# Design review: a nanobody against a HicB-like antitoxin protein

The surface covered by this nanobody ran from a stretch of strand and its neighboring loops, across the face of a helix, to a loop rich in aromatic residues. It belonged to a Bacillota protein containing a HicB-like antitoxin domain. All structures and outcomes here were computed, and none was tested experimentally.

Target sequence: MKIGYYAIFDYNEYDEKEEAYGISISFPDIPECISCARSEEEGLLMAQEALKLNTLTMQVYELPKMTPLKDINLKDNEKAFFISYNTEDIDLSEFTFYDDEGNVIFLQRK

Starting nanobody: EVQLVESGGGLVQAGGSLRLSCVASGITVEDASMAWYRQPPGNERDWVATIFRFVTNYADSVKGRFTVSRDNAKNTLYLQMNSLEPEDTATYYCWDARNNIWGQGTLVTVSS

Modelled complex:
Amino acid sequence: MKIGYYAIFDYNEYDEKEEAYGISISFPDIPECISCARSEEEGLLMAQEALKLNTLTMQVYELPKMTPLKDINLKDNEKAFFISYNTEDIDLSEFTFYDDEGNVIFLQRK
Amino acid sequence: EVQLVESGGGLVQAGGSLRLSCVASGITVEDASMAWYRQPPGNERDWVATIFRFVTNYADSVKGRFTVSRDNAKNTLYLQMNSLEPEDTATYYCWDARNNIWGQGTLVTVSS
Repeated sequence: MKIGYYAIFDYNEYDEKEEAYGISISFPDIPECISCARSEEEGLLMAQEALKLNTLTMQVYELPKMTPLKDINLKDNEKAFFISYNTEDIDLSEFTFYDDEGNVIFLQRK
Repeated sequence: EVQLVESGGGLVQAGGSLRLSCVASGITVEDASMAWYRQPPGNERDWVATIFRFVTNYADSVKGRFTVSRDNAKNTLYLQMNSLEPEDTATYYCWDARNNIWGQGTLVTVSS
């Protein structure tokens, strides 16, 4: 199953001549899902990681509706990127997920 | 192996302040994507705030009143809660995203 949402990269504090985390990353549809990066290339990877960590335990009915790019209001120092992953490509052995009762859980999006 | 232990909850009057703590072991808070959630009595768990490195975000209902922060030397996550309202009454949990681990929770009761 493919899970995808637009991420907003905010370059307001970004200086490409510095090795600092100057790019802030947020997902309009998943406000709890945030990240940051030192470069745009790193940011694409960090955004995907954040998306995975925040959605791997969601049921299909818990997944928010994706806001289309045309409905996203970008500020002057912002870019939007479509970030996605396939749940079938995830190595769940690197993660341990528990429900509210302490049971190990897996994604049920097949 | 990963453990999160919340503290600092209690009874407070409306308009008051509290600071919650979440002491972590088995992870390094500085490197972790962590969040605060709350569960009002008889309701589902709601997202409050997330922190990862230098980036934070807040639920609309708490913006401007709550501040998430951390002390890396103590491996501790904080939630500073100001201008508390009765609607903020809940059990507050810290959460580690990578391992999907929750603390035991700490109860905050805001009286009018």

Numbering is sequential along each chain and follows no antibody scheme. At the start, the binder's CDR2 lay over target I34, S35 and C36, framework residue W47 rested on target P31 and E32, and CDR3 reached the helix and aromatic loop. Each step modified the current lead, meaning the best design up to that point.

## 1. T56E+N99L

Binder T56 in CDR2 grazed target I34, while N99 in CDR3 brushed target T96, F97 and Y98. The pair gave a predicted loss and was dropped. E56 stayed marginal, and L99 gained packing and a backbone-to-backbone hydrogen bond with target Y98. These contacts did not explain the loss.

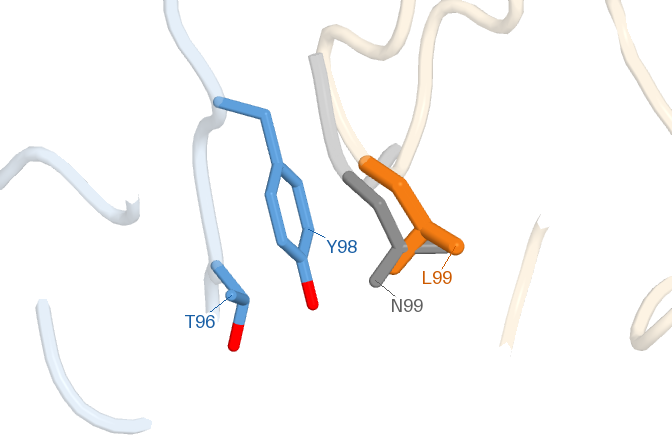
N99L beside target T96 and Y98, with the old side chain gray, the new one orange and target residues blue. The close-ups each come from a single predicted structure, whose polar contacts are dashed; a bond that most other predictions lack is treated as absent in the text.

## 2. F52L+N57M

In CDR2, F52 lay against target S35 and M46, and N57 hydrogen-bonded to the backbone of target P31. A large predicted loss followed, and the binder could not be placed reliably. Removing the aromatic ring, the hydrogen-bonding amide or both may have unseated the loop.

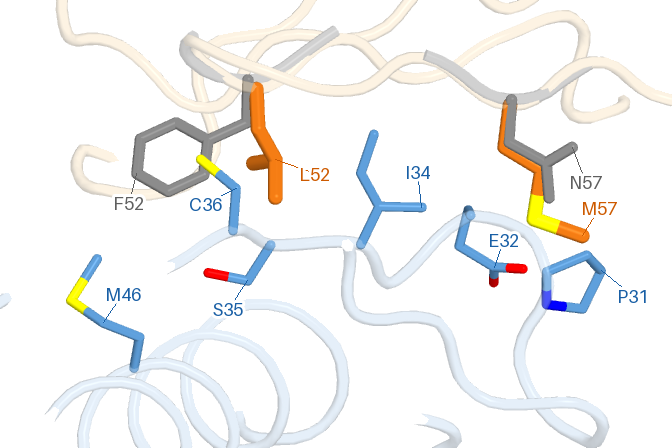
F52L+N57M laid onto the earlier design's pose, near target P31, S35 and M46.

## 3. R98I

R98 in CDR3 formed a salt bridge with target E49 and leaned on target L53 and F95. Isoleucine brought a large predicted loss, leaving the binding geometry uncertain. A short, uncharged side chain probably could not replace arginine's reach and charge pairing unaided.

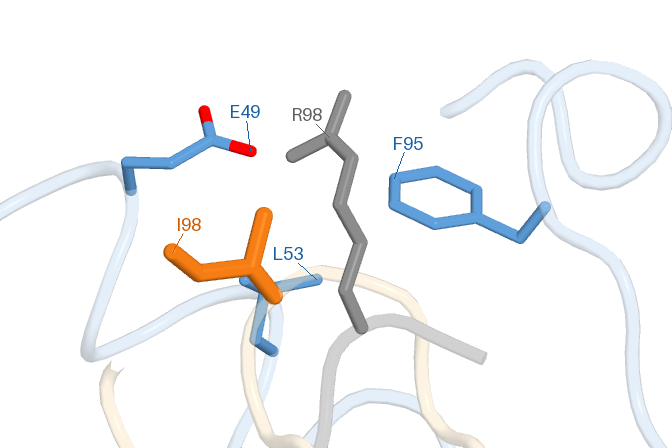
R98I with target E49, L53 and F95.

## 4. R98V+N100Y

Binder R98, the partner of target E49, was replaced along with its CDR3 neighbor N100, which touched target F97. The prediction was essentially unchanged, so the starting design remained the current lead.

V98 only grazed target L53, and binder V55 lost contact with target C36. Y100, however, hydrogen-bonded to the backbone of target L53 and nestled among L53, L56, T57 and F97. The tyrosine may have compensated for the missing arginine, although neither substitution was tried alone.

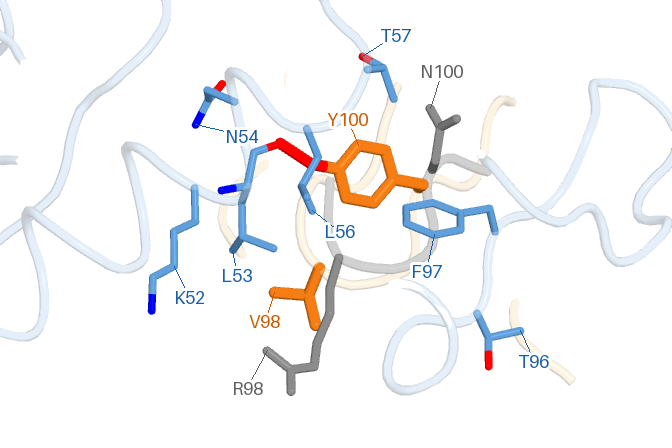
R98V+N100Y among target L53, L56, T57 and F97.

## 5. V55A

V55 in CDR2 covered the target strand residues S24, I34 and C36. Trimming it produced a predicted loss. A55 made only faint contact with target I34 and S35, suggesting that this patch needed more nonpolar bulk than a methyl group supplied.

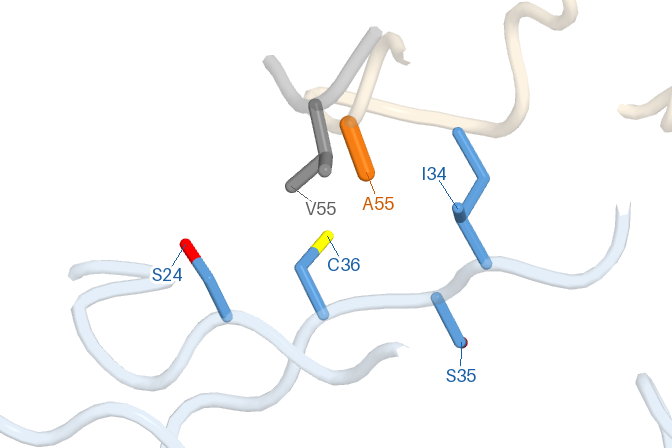
V55A over target S24, I34, S35 and C36.

## 6. N99I

Binder N99 had only glancing contact with target T96, F97 and Y98. Its replacement caused a large predicted loss, with no dependable placement of the binder. The sparse original contacts did not account for this, but a branched, nonpolar residue may have disturbed the shape of CDR3.

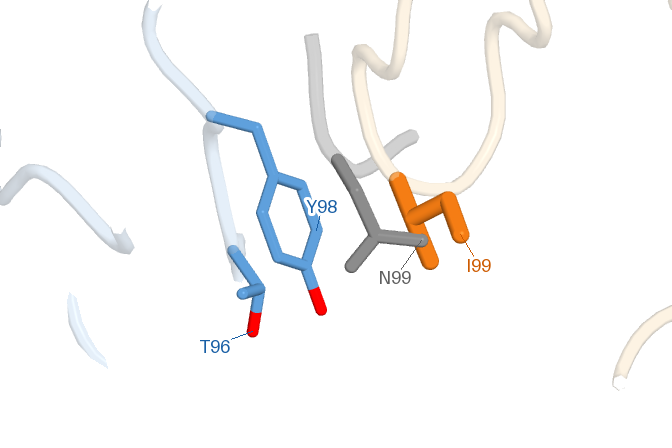
N99I near target T96 and Y98.

## 7. N99E+N100L

Binder N99 skirted the target's aromatic loop, where binder N100 rested on target F97. Neither a gain nor a loss was predicted, and the pair was not kept. E99 brushed target T96, while L100 met target L56, F95 and F97. That nonpolar packing may have been offset by binder R98 losing contact with target L53.

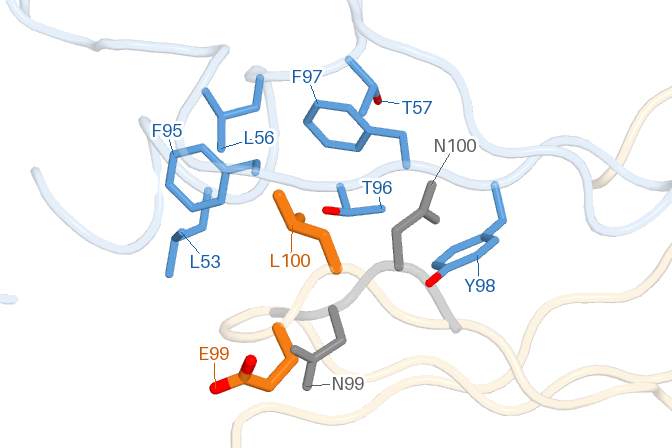
N99E+N100L with target L56, F95, T96 and F97.

## 8. F54H

F54 in CDR2 had no consistent contact with the target. Histidine yielded a predicted gain, and this variant became the current lead.

H54 lay against target Y21 and hydrogen-bonded to target S24. Its smaller ring, able to donate or accept hydrogen bonds, probably suited this partly polar patch better than phenylalanine did. The gain came even though binder R98 lost its packing against target L53, as did binder N100 against target F97.

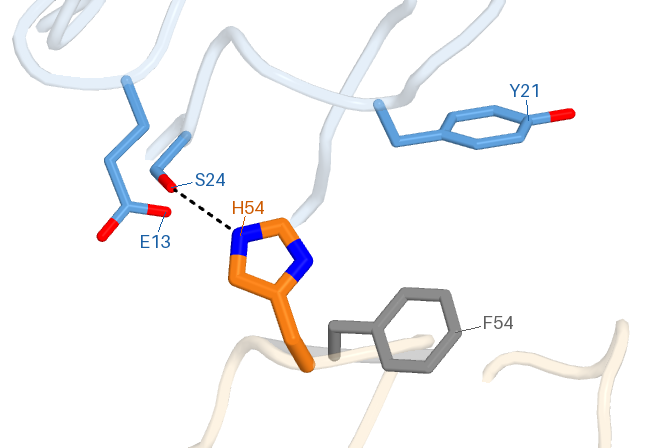
F54H beside target E13, Y21 and S24.

## 9. R53Y+N100S

In the current lead, R53 in CDR2 touched target Y21 and C36 and hydrogen-bonded to the former. Binder N100 now met target F95 and bonded to the backbone of target T96. The substitutions left the prediction about level and were set aside.

Y53 kept the same packing partners, S100 touched target F97, and binder H54 lost its bond to target S24. Packing at position 53 may therefore have mattered more than charge.

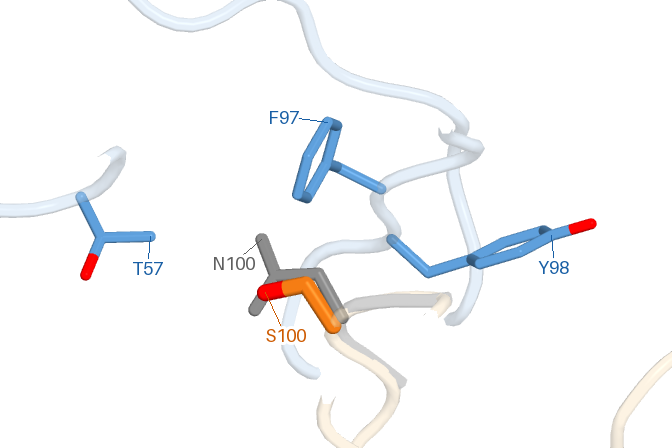
N100S near target T57, F97 and Y98, with the old binder laid onto the new pose.

## 10. F52L+N57E

Binder F52 spanned target S35, C36 and M46, while binder N57 held its hydrogen bond to the target P31 backbone. The predicted loss was large, and no trustworthy arrangement of the complex emerged. Charged glutamate cannot donate a hydrogen bond as asparagine can, and leucine lacks a broad, flat face, so either could have been responsible.

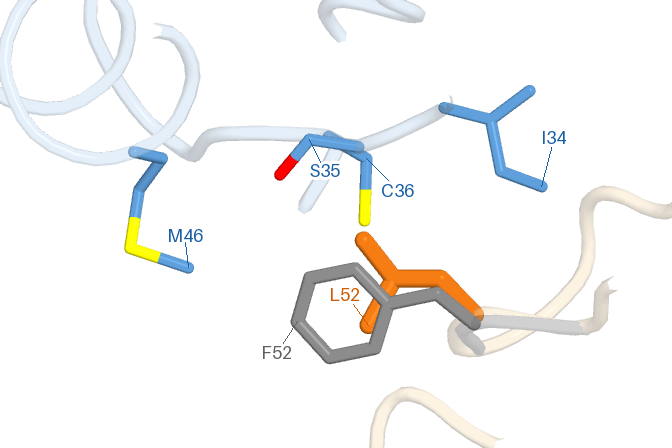
F52L laid onto the earlier design's pose, with target I34, S35, C36 and M46.

## 11. S33Y+V55I

S33 in CDR1 made no lasting target contact, and binder V55 sat on target S24 and I34. Together the substitutions delivered a predicted gain and joined F54H in the current lead.

Y33 reached from the target's strand to its helix, contacting I34, A50 and L53 and hydrogen-bonding to N54 and the I34 backbone. I55 covered target I34, S35 and C36. Binder N57 also picked up target I34 and binder R98 regained target L53, though binder H54 lost its bond to target S24. Tyrosine plausibly filled space that serine had left empty, but its contribution could not be separated from isoleucine's.

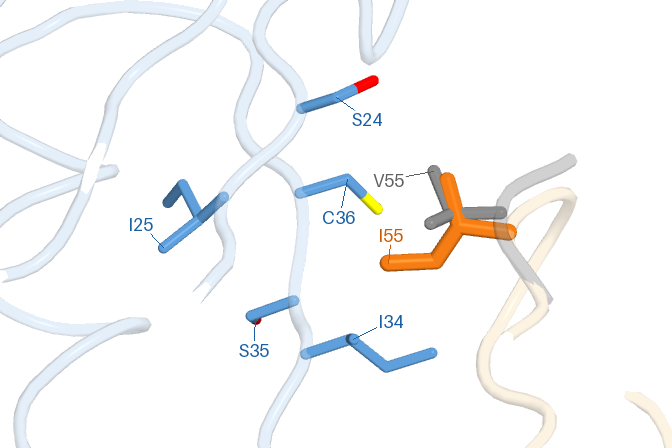
V55I against target S24, I34, S35 and C36.

## 12. T50Q+N100F

T50 in CDR2 hydrogen-bonded to the backbone of target E32 and touched target I34, while binder N100 lay on target F97. This step ended in a predicted loss.

Q50 contacted target E32 and I34 without the hydrogen bond, and F100 met target T57 and F97. Binder Y33 gained a bond to the target E32 backbone, but binder I55 and N57 lost contact with target S35 and I34, respectively. The longer glutamine may have loosened the fit of CDR2.

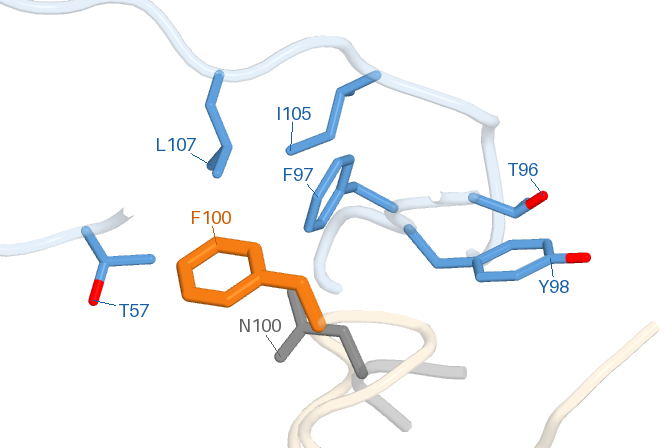
N100F with target T57, T96, F97 and Y98.

## 13. F52Y+A97D

Binder F52 pressed against target C36 and M46, and A97 in CDR3 against target L53. The result was a large predicted loss, with the binder's position unresolved. Both substitutions added polar groups at largely nonpolar contacts, where burying either a hydroxyl or a charge could have been costly.

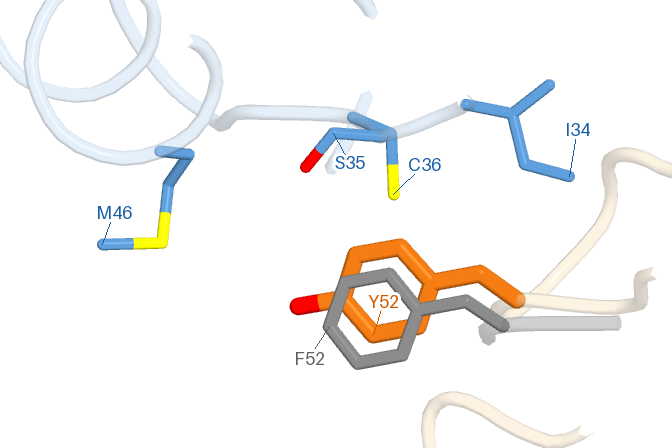
F52Y near target I34, S35, C36 and M46.

## 14. F52P+I55D

Binder F52 contacted target C36 and M46, next to binder I55 on target I34, S35 and C36. Replacing both led to a large predicted loss, and new contacts could not be assigned reliably. Proline removed the aromatic ring and constrained the backbone, while aspartate introduced a charge. Either might have disrupted packing along the strand.

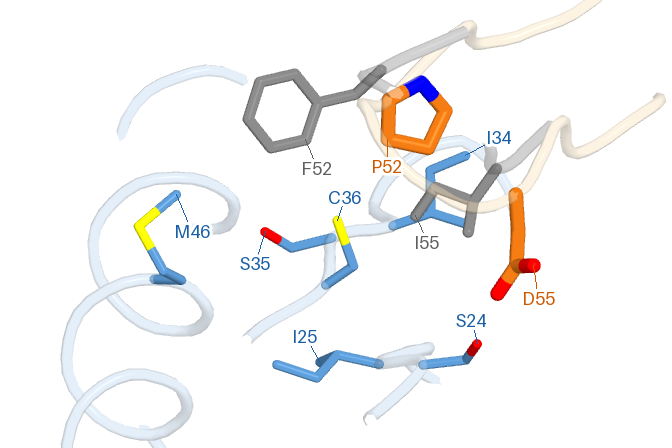
F52P+I55D laid onto the earlier design's pose, by target I34, S35, C36 and M46.

## 15. T56F+N57I

Binder T56 skimmed target I34, whereas binder N57 rested against it and bonded to the target P31 backbone. The variant showed a large predicted loss. F56 found no stable partner, and I57 touched target E32 and I34 without the hydrogen bond. Losing that bond was a plausible cause, although an effect of F56 could not be excluded.

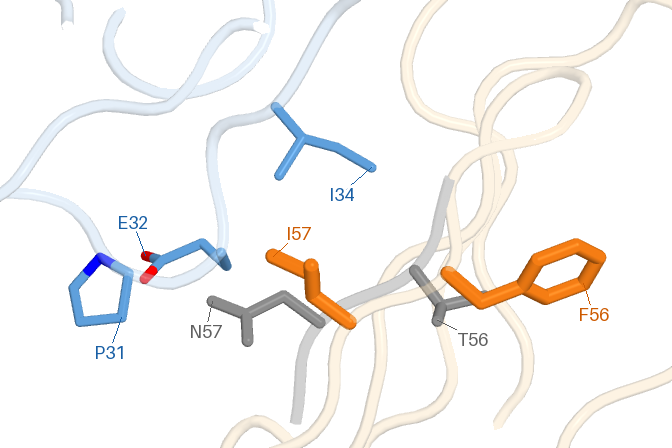
T56F+N57I with target P31, E32 and I34.

## 16. T56S

Binder T56 sat at the margin of the interface, just reaching target I34. Serine made no appreciable difference to the prediction and was not adopted. S56 kept the same light contact, suggesting that threonine's methyl group contributed little.

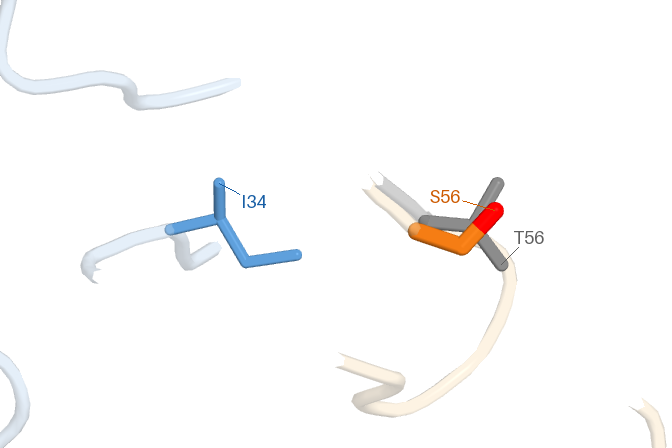
T56S beside target I34.

## 17. R53V+T56W

Binder R53 lay along target Y21 and C36, and binder T56 grazed target I34. A predicted loss resulted. V53 and W56 kept those same partners, so the contacts offered no clear explanation. Valine may have covered less surface, or the bulky tryptophan may have fitted the margin poorly.

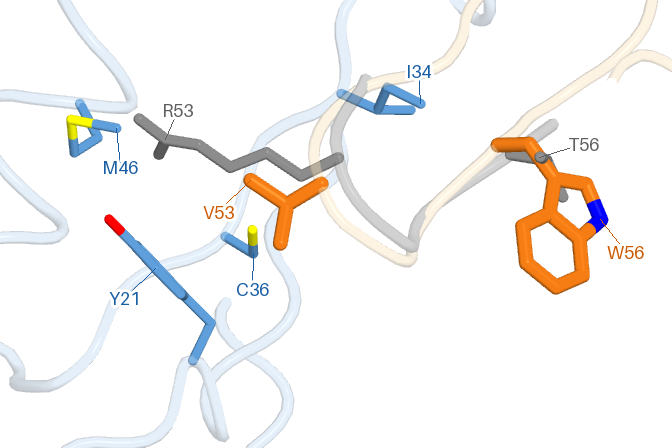
R53V+T56W with target Y21, I34, C36 and M46.

## 18. F52P+R53N

Binder F52 and R53 shared target C36, with the first also touching target M46 and the second target Y21. Changing them incurred a large predicted loss.

P52 met target I34 and S35 instead, and N53 scarcely reached target Y21 and C36. Binder H54 lost its packing against target C36 and its bond to the target Y21 backbone, while binder N57 lost its bond to target P31. Such widespread changes suggested that CDR2 as a whole had shifted.

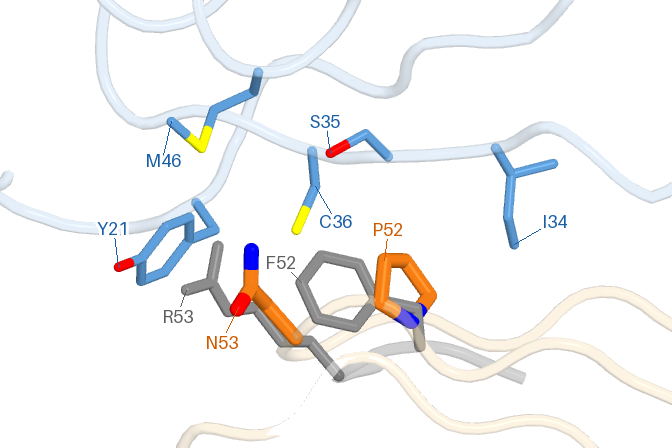
F52P+R53N among target Y21, I34, S35, C36 and M46.

## The resulting design

The best design was S33Y+F54H+V55I, reached at step 11. It showed a large predicted gain over the starting nanobody, and its interface was modelled with confidence.

Final sequence: EVQLVESGGGLVQAGGSLRLSCVASGITVEDAYMAWYRQPPGNERDWVATIFRHITNYADSVKGRFTVSRDNAKNTLYLQMNSLEPEDTATYYCWDARNNIWGQGTLVTVSS

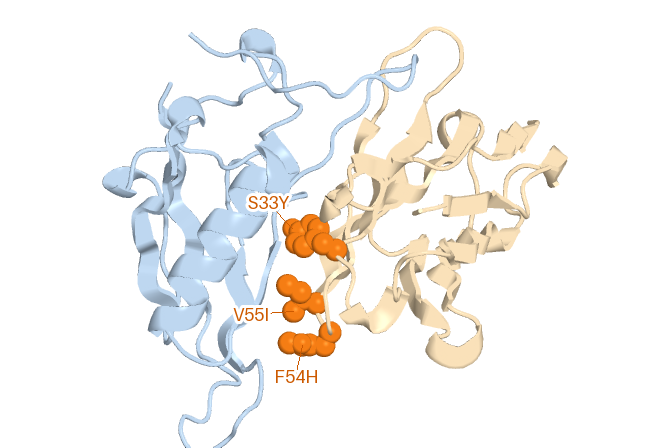
The whole final complex, with the target pale blue, the binder pale orange and the S33Y+F54H+V55I side chains as orange spheres.

## What this target wants from a binder

The predictions favored close packing over target I34 to C36, bordered by hydrogen bonds to the target's backbone. In CDR2, that meant phenylalanine at 52 against target C36 and M46, and a branched nonpolar residue larger than alanine at 55. Around them, the polar binder residues T50, H54 and N57 bonded to the backbones of target E32, Y21 and P31, respectively. A long or aromatic side chain at binder position 53 covered target Y21, tyrosine at 33 bridged strand and helix, and framework W47 covered target P31 and E32.

In CDR3, the predictions favored keeping A97 and R98 against target L53, although the arginine's initial salt bridge was absent from the final interface. Binder position 100 accepted varied side chains in paired substitutions without a net gain, and position 56 tolerated serine.

The predictions disfavored shrinking binder position 55, swapping R98 for isoleucine, and placing branched nonpolar residues at 99. Every variant that altered binder F52 or N57, or enlarged T56, also fared worse, though each carried a second substitution that may have shared the blame.